The binder covers a patch of β-strands on a SipL SPOCS domain-containing protein from Bacillota, where aromatic side chains lie among polar and charged ones.

Target sequence: MIIHKQDLVLATERLKVLRVVGERVAQVVVESEVPINAIKIDKIHASLGPFEDHVFENKVVKQGIIHKQVFYVDPDNFVRHISEDIPYMLTVDIPGVKPSDYVEVQNHLVDIDTDFQLVPRKPRRHGHDDDIDAGILAVLRQKVVAHILVKVSEWAQVDVVTDVQAFPKINSMQRSFCHKPNLVNSRIL

Starting minibinder, 63 residues: SNERYKPPTIVTFFDEDGDELLTIHDGVNWEDGETDEELAEFYKSFYPDELSDPNTTFEVKDA

A model of the two together, with the target as the first chain:
Amino acid sequence: MIIHKQDLVLATERLKVLRVVGERVAQVVVESEVPINAIKIDKIHASLGPFEDHVFENKVVKQGIIHKQVFYVDPDNFVRHISEDIPYMLTVDIPGVKPSDYVEVQNHLVDIDTDFQLVPRKPRRHGHDDDIDAGILAVLRQKVVAHILVKVSEWAQVDVVTDVQAFPKINSMQRSFCHKPNLVNSRIL
Amino acid sequence: SNERYKPPTIVTFFDEDGDELLTIHDGVNWEDGETDEELAEFYKSFYPDELSDPNTTFEVKDA
Repeated sequence: MIIHKQDLVLATERLKVLRVVGERVAQVVVESEVPINAIKIDKIHASLGPFEDHVFENKVVKQGIIHKQVFYVDPDNFVRHISEDIPYMLTVDIPGVKPSDYVEVQNHLVDIDTDFQLVPRKPRRHGHDDDIDAGILAVLRQKVVAHILVKVSEWAQVDVVTDVQAFPKINSMQRSFCHKPNLVNSRIL
Repeated sequence: SNERYKPPTIVTFFDEDGDELLTIHDGVNWEDGETDEELAEFYKSFYPDELSDPNTTFEVKDA
């Protein structure tokens, strides 16, 4: 805001900055079922792979992979490991975003949680075509919920003020005065 | 087709006395260029309570 009737001298610099256009917390939910020869689940870990984001008017389409690691105990009491990659795609509504060569999407994992159920598998009544599944004890049902802070930013140039000098109106420096009745002495302190 | 296929692995971890601490069967399909050291460190990240001793050793075998 310029002070009315003051002589302001501004020094400015032009900066190149990333300006946040919009941000949202997105929720990713995936489910999987995997046949597993397990009597017990020891550990499950889920992580996010690289993000692939596509900016459209007022939204981002987000896709990627969830990496899952499962450590389990088999019927022989061996600890075994299986991994699974689960693709996902979702749309994140972010009003005001536009596709542009100067737009970037930044992602920050807020949290990721897993839930699972180890469900006993019923034997098939006619098992000839199912002999590949013979000996598999269970199905592992899993859910992964992740929250991602999605920021859409654009490169912009802005002028910023680096210094401000205010000069009083013409008579201020000689003011021992103060405009008074004695008007005699414009130099009033 | 499983062009990045690696044979299953068995990773065994030992304490400083050579006693077995943990064995993991059916190792992960390796990505190209993963070393035995990298695989062992990957598994250690999931078992910090069991495998945090710096004197822990390991052995990787094909199943």

The binder's second strand pairs with the target backbone at Val79 and His81, while its first helix and the following loop rest against target Asp42, Lys43, His45, Gln69, Phe71 and His81. All structures and effects on binding are computed, and none has been tested experimentally. Each design is compared with its parent, the best design up to that point.

## Design 1: H25D/V28Y

Binder His25, in the second strand, lies against target Phe78 and Arg80 and forms backbone hydrogen bonds with Val79 and His81. Binder Val28, in the next loop, touches target His81. Predicted affinity is far lower with both replaced, and the binder has no reliable placement. Aspartate may suit the strand and its Phe78 neighbor poorly, or tyrosine may crowd the loop.

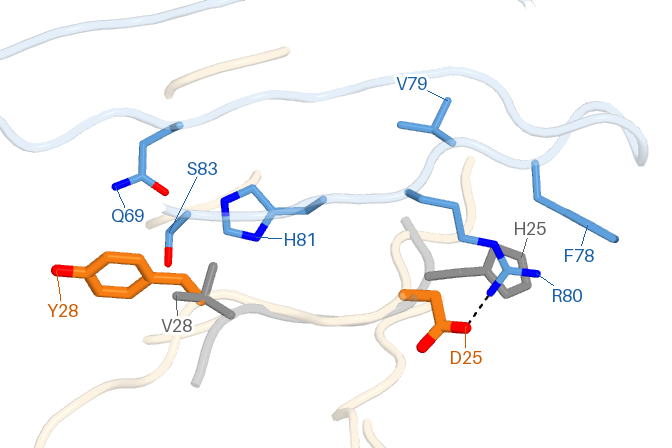
H25D/V28Y near target Phe78, Arg80 and His81, with old side chains in gray, new ones in orange and target residues in blue. These views use one predicted model apiece and draw its polar contacts as dashes; the text goes by what most predictions agree on, which may be fewer bonds.

## Design 2: F42L/F46D

In the binder's first helix, Phe42 touches target Gln69, while Phe46 contacts target His45, Gln69 and Phe71 and has a backbone hydrogen bond to Lys43. The pair is predicted to destabilize the complex severely. No dependable bound structure emerges. Putting a charge against Phe71 is a plausible cause, although either change could contribute.

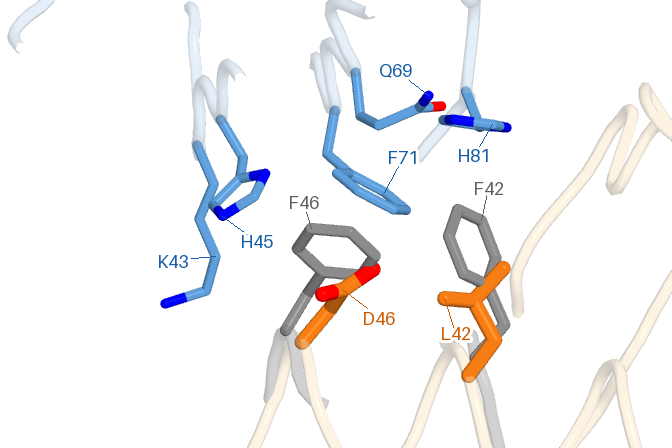
F42L/F46D laid onto the parent's pose, beside target Lys43, His45, Gln69 and Phe71.

## Design 3: Y43F/F46L

The binder's helical Tyr43 rests on target Phe71 and His81 and hydrogen-bonds to the latter, and its Phe46 spans target His45, Gln69 and Phe71. Together, these changes are expected to hurt. Phe43 keeps the packing without the hydrogen bond, and Leu46 loses only the Gln69 contact. This design alone cannot tell which loss matters.

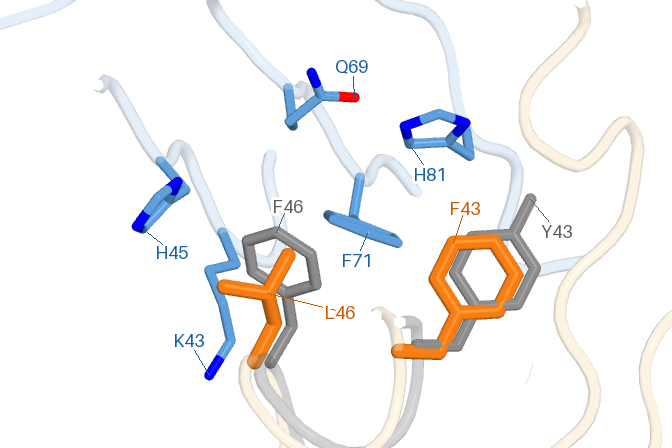
Y43F/F46L with target His45, Gln69, Phe71 and His81.

## Design 4: H25Y

Tyrosine replaces the binder histidine that sits against target Phe78 and Arg80. Predicted affinity is essentially unchanged, so the parent stays. Tyr25 keeps the same neighbors and backbone hydrogen bonds, suggesting that the larger ring adds little to the strand pairing.

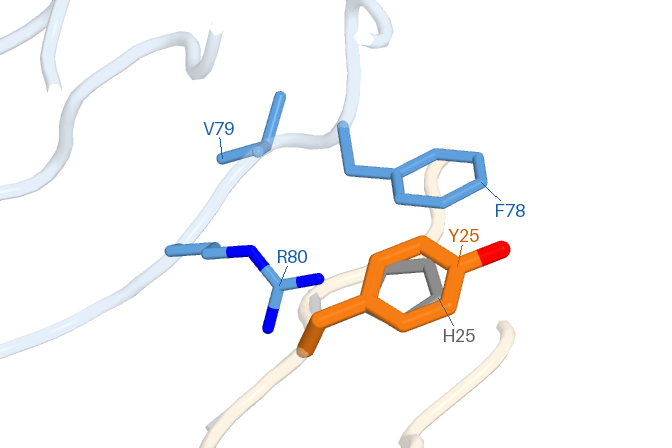
H25Y beside target Phe78, Val79 and Arg80.

## Design 5: T23Y/Y47I

Thr23, in the binder's second strand, only grazes target Val79. Binder Tyr47, just past the helix, hydrogen-bonds to target Asp42 and lies against Asp42, Lys43 and Phe71. The combination is expected to hurt badly, and the binding geometry becomes uncertain. Isoleucine lacks both the ring and the hydroxyl of Tyr47, a likely cost, but added bulk at position 23 may also interfere.

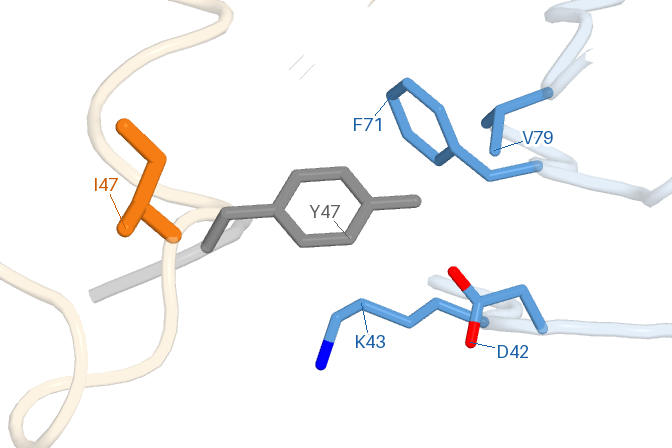
Y47I laid onto the parent's pose, with target Asp42, Lys43, Phe71 and Val79.

## Design 6: F42I

The binder's Phe42, which leans on target Gln69, becomes isoleucine. Predicted affinity is lower. Ile42 makes no consistent contact with the target, although binder Trp30 now reaches Gln69 and His81. A shorter, β-branched side chain probably bridges this gap less well and is also less suited to a helix.

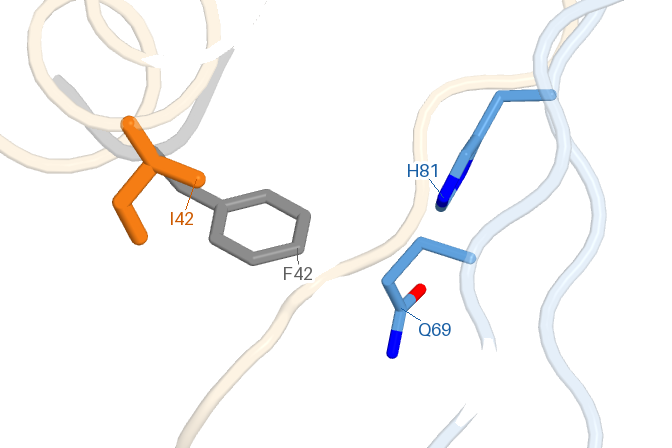
F42I near target Gln69 and His81.

## Design 7: P7G/E34K

Pro7 and Glu34 occupy binder loops and have no lasting contact with the target. The changes are predicted to stabilize the complex, and both are carried forward. Neither Gly7 nor Lys34 engages the target, so contacts do not explain the gain. Loop flexibility or overall charge might be involved.

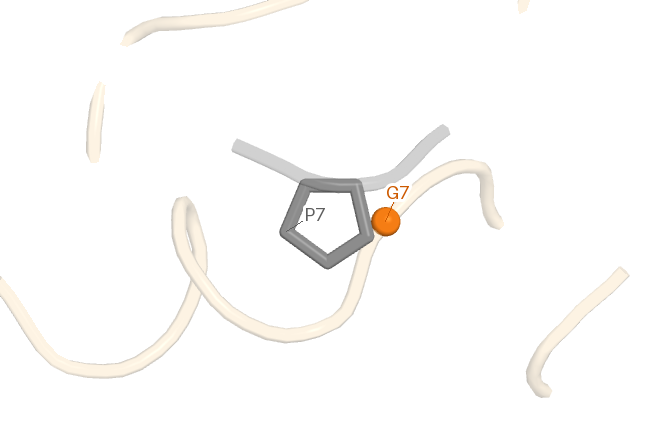
P7G, with no target residue close enough to be drawn.

## Design 8: I24F/Y47W

Binder Ile24, in the second strand, touches target Phe71. Binder Tyr47 meets the same ring and Lys43, and hydrogen-bonds to Asp42. With both enlarged, predicted affinity is much lower, and the model cannot place the binder with confidence. The space around Phe71 may be too tight for the added bulk, and tryptophan also lacks the tyrosine hydroxyl.

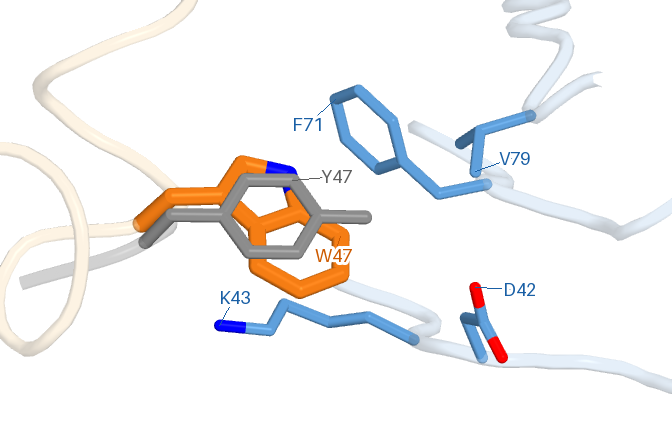
Y47W with target Asp42, Lys43, Phe71 and Val79.

## Design 9: I24E

Glutamate takes the place of binder Ile24 next to target Phe71. This single change is predicted to destabilize the complex greatly, leaving no trustworthy bound arrangement. The likely reason is that a carboxylate would have to shed water to sit against a nonpolar ring that offers little in return.

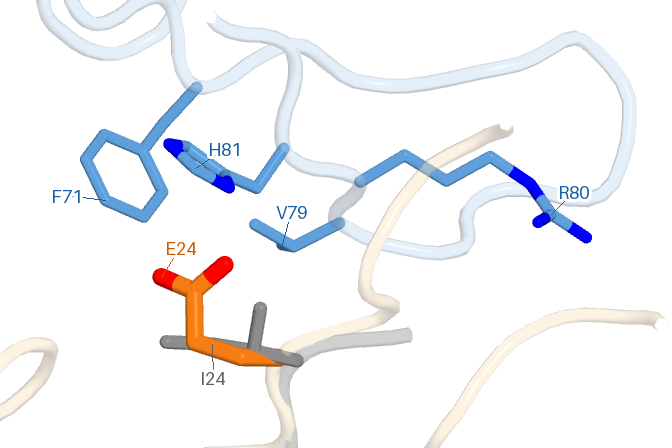
I24E laid onto the parent's pose, near target Phe71, Val79, Arg80 and His81.

## Design 10: Y5H

Tyr5 lies in the binder's N-terminal loop, without a stable target contact. Histidine here is expected to help, and this design becomes the parent. His5 makes no regular contact either, but binder Val28 now touches target Ser83. The benefit may be indirect, through a small shift in how the binder sits.

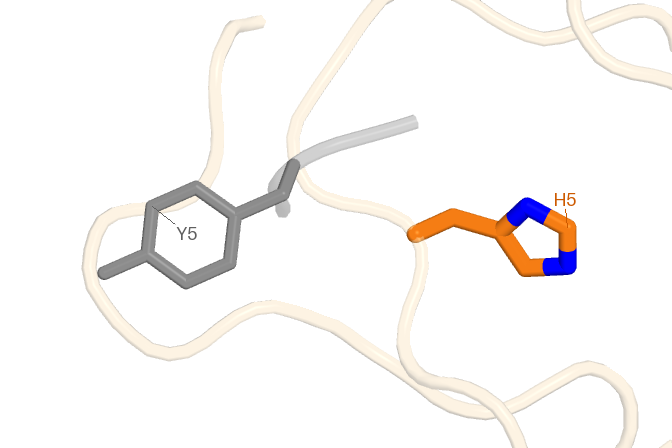
Y5H with the old binder laid onto the new pose and no target residue close enough to be drawn.

## Design 11: Y43F

This time binder Tyr43, which contacts target Phe71 and His81 and hydrogen-bonds to His81, changes alone. Predicted affinity is higher, and the change is kept. Phe43 retains both packing partners, so the hydrogen bond may not have repaid the cost of burying a hydroxyl. The result also points to F46L as the liability in design 3, although the parent differs.

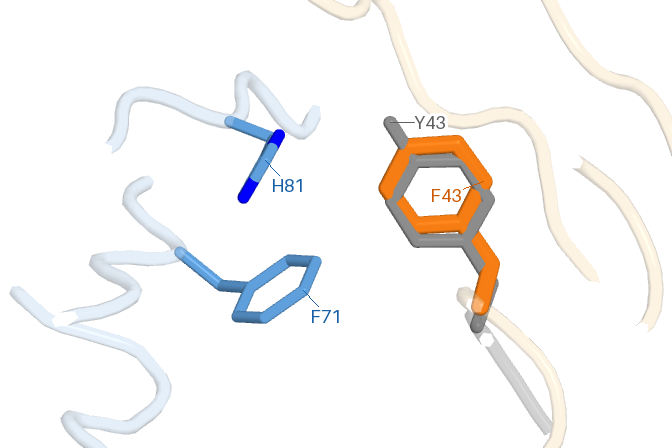
Y43F against target Phe71 and His81.

## Design 12: E31D

Binder Glu31, a loop residue with no persistent target contact, is shortened by one methylene group. The change is expected to hurt. Asp31 likewise stays off the target, but binder Val28 loses target Ile82 and Ser83, and binder Trp30 loses His81. Position 31 may therefore help shape the loop that presents these residues.

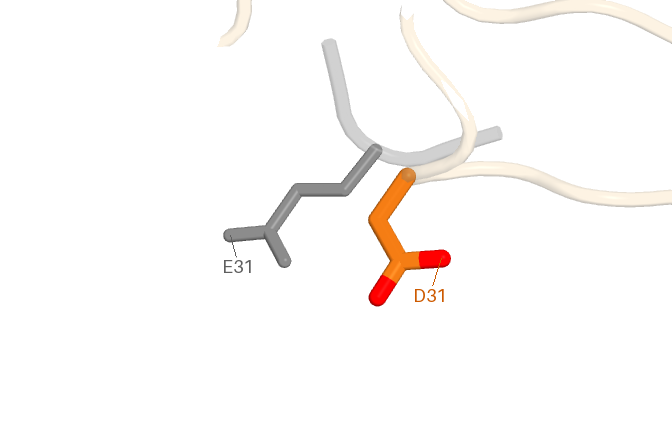
E31D, with no target residue near enough to appear.

## Design 13: F42Y

A hydroxyl is added to binder Phe42, which in this parent touches target Gln69 and His81. The predicted stability of the complex is about the same, and phenylalanine is retained. Tyr42 stays on His81 and trades packing against Gln69 for a hydrogen bond to it, while binder Val28 gains contact with His81. The exchange appears to be roughly even.

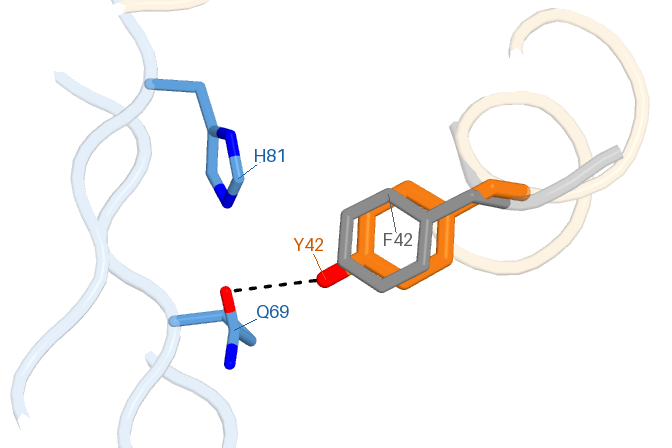
F42Y beside target Gln69 and His81.

## Design 14: V28I/F46V

Binder Val28 rests on target Ile82 and Ser83, and binder Phe46 on His45, Gln69 and Phe71. Predicted affinity is far lower after these changes. Ile28 keeps its partners and adds His81, whereas Val46 contacts Lys43 and Phe71 but no longer His45 or Gln69. Binder Ile24 also shifts from target Phe71 to Val79, and binder Phe42 from Gln69 to Phe71. Repacking around the space left by the Phe46 ring is a likely cause, though a cost from V28I cannot be excluded.

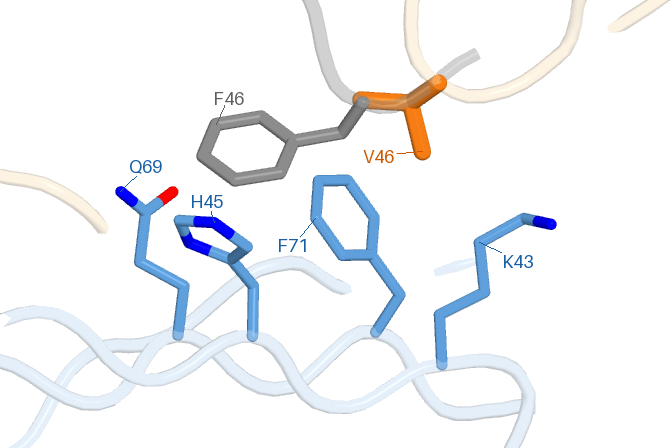
F46V with target Lys43, His45, Gln69 and Phe71.

## Design 15: H25I

Binder His25, flanked by target Phe78 and Arg80, is exchanged for an aliphatic residue. Isoleucine is expected neither to help nor to hurt and is not adopted. It preserves both contacts and the backbone hydrogen bonds to Val79 and His81, implying that a ring is not required here.

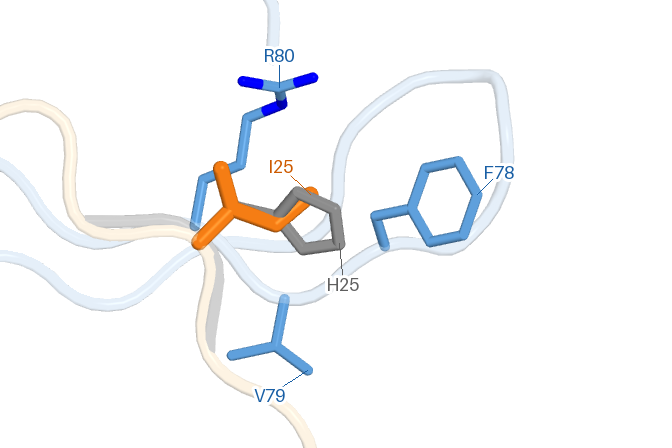
H25I near target Phe78, Val79 and Arg80.

## Design 16: H25F

Phenylalanine replaces the same binder histidine against target Phe78 and Arg80. Predicted affinity holds about level, and His25 remains. Packing and strand pairing are again preserved, consistent with a position that contributes largely through its backbone.

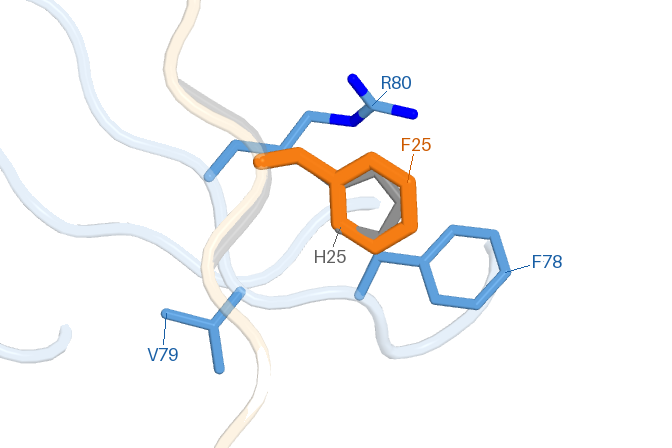
H25F with target Phe78, Val79 and Arg80.

## The best design and what the predictions favor

Design 11, carrying Y5H/P7G/E34K/Y43F, is the best overall. Its predicted affinity is far higher than that of the starting binder, and its interface is modeled with confidence.

Final sequence: SNERHKGPTIVTFFDEDGDELLTIHDGVNWEDGKTDEELAEFFKSFYPDELSDPNTTFEVKDA

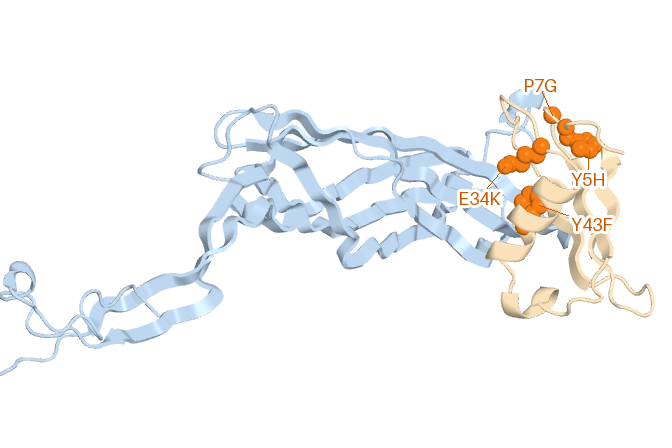
The whole final complex, with the target in pale blue, the binder in pale orange and side chains that differ from the start as orange spheres.

The predictions favor a binder that pairs a strand with target Val79 and His81, through the backbone of binder residues 25 and 27, and surrounds target Phe71 with well-fitted hydrophobic side chains. On the binder, this means isoleucine at 24, phenylalanine in preference to tyrosine at 43, phenylalanine at 46 to reach target His45 and Gln69, and tyrosine at 47 to hydrogen-bond with target Asp42. Binder position 42 favors an aromatic ring, either phenylalanine or tyrosine, while position 25 accepts histidine, tyrosine, isoleucine or phenylalanine about equally.

Binder Val28 and Trp30 extend the interface along target His81 to Ser83, apparently supported by Glu31. His5 and the Gly7/Lys34 pair are also favored, despite lacking consistent target contacts.

The predictions argue against glutamate at 24, isoleucine at 42 and aspartate at 31. They also disfavor shrinking Phe46, replacing Tyr47 and combining Asp25 with Tyr28, although that evidence comes only from paired changes.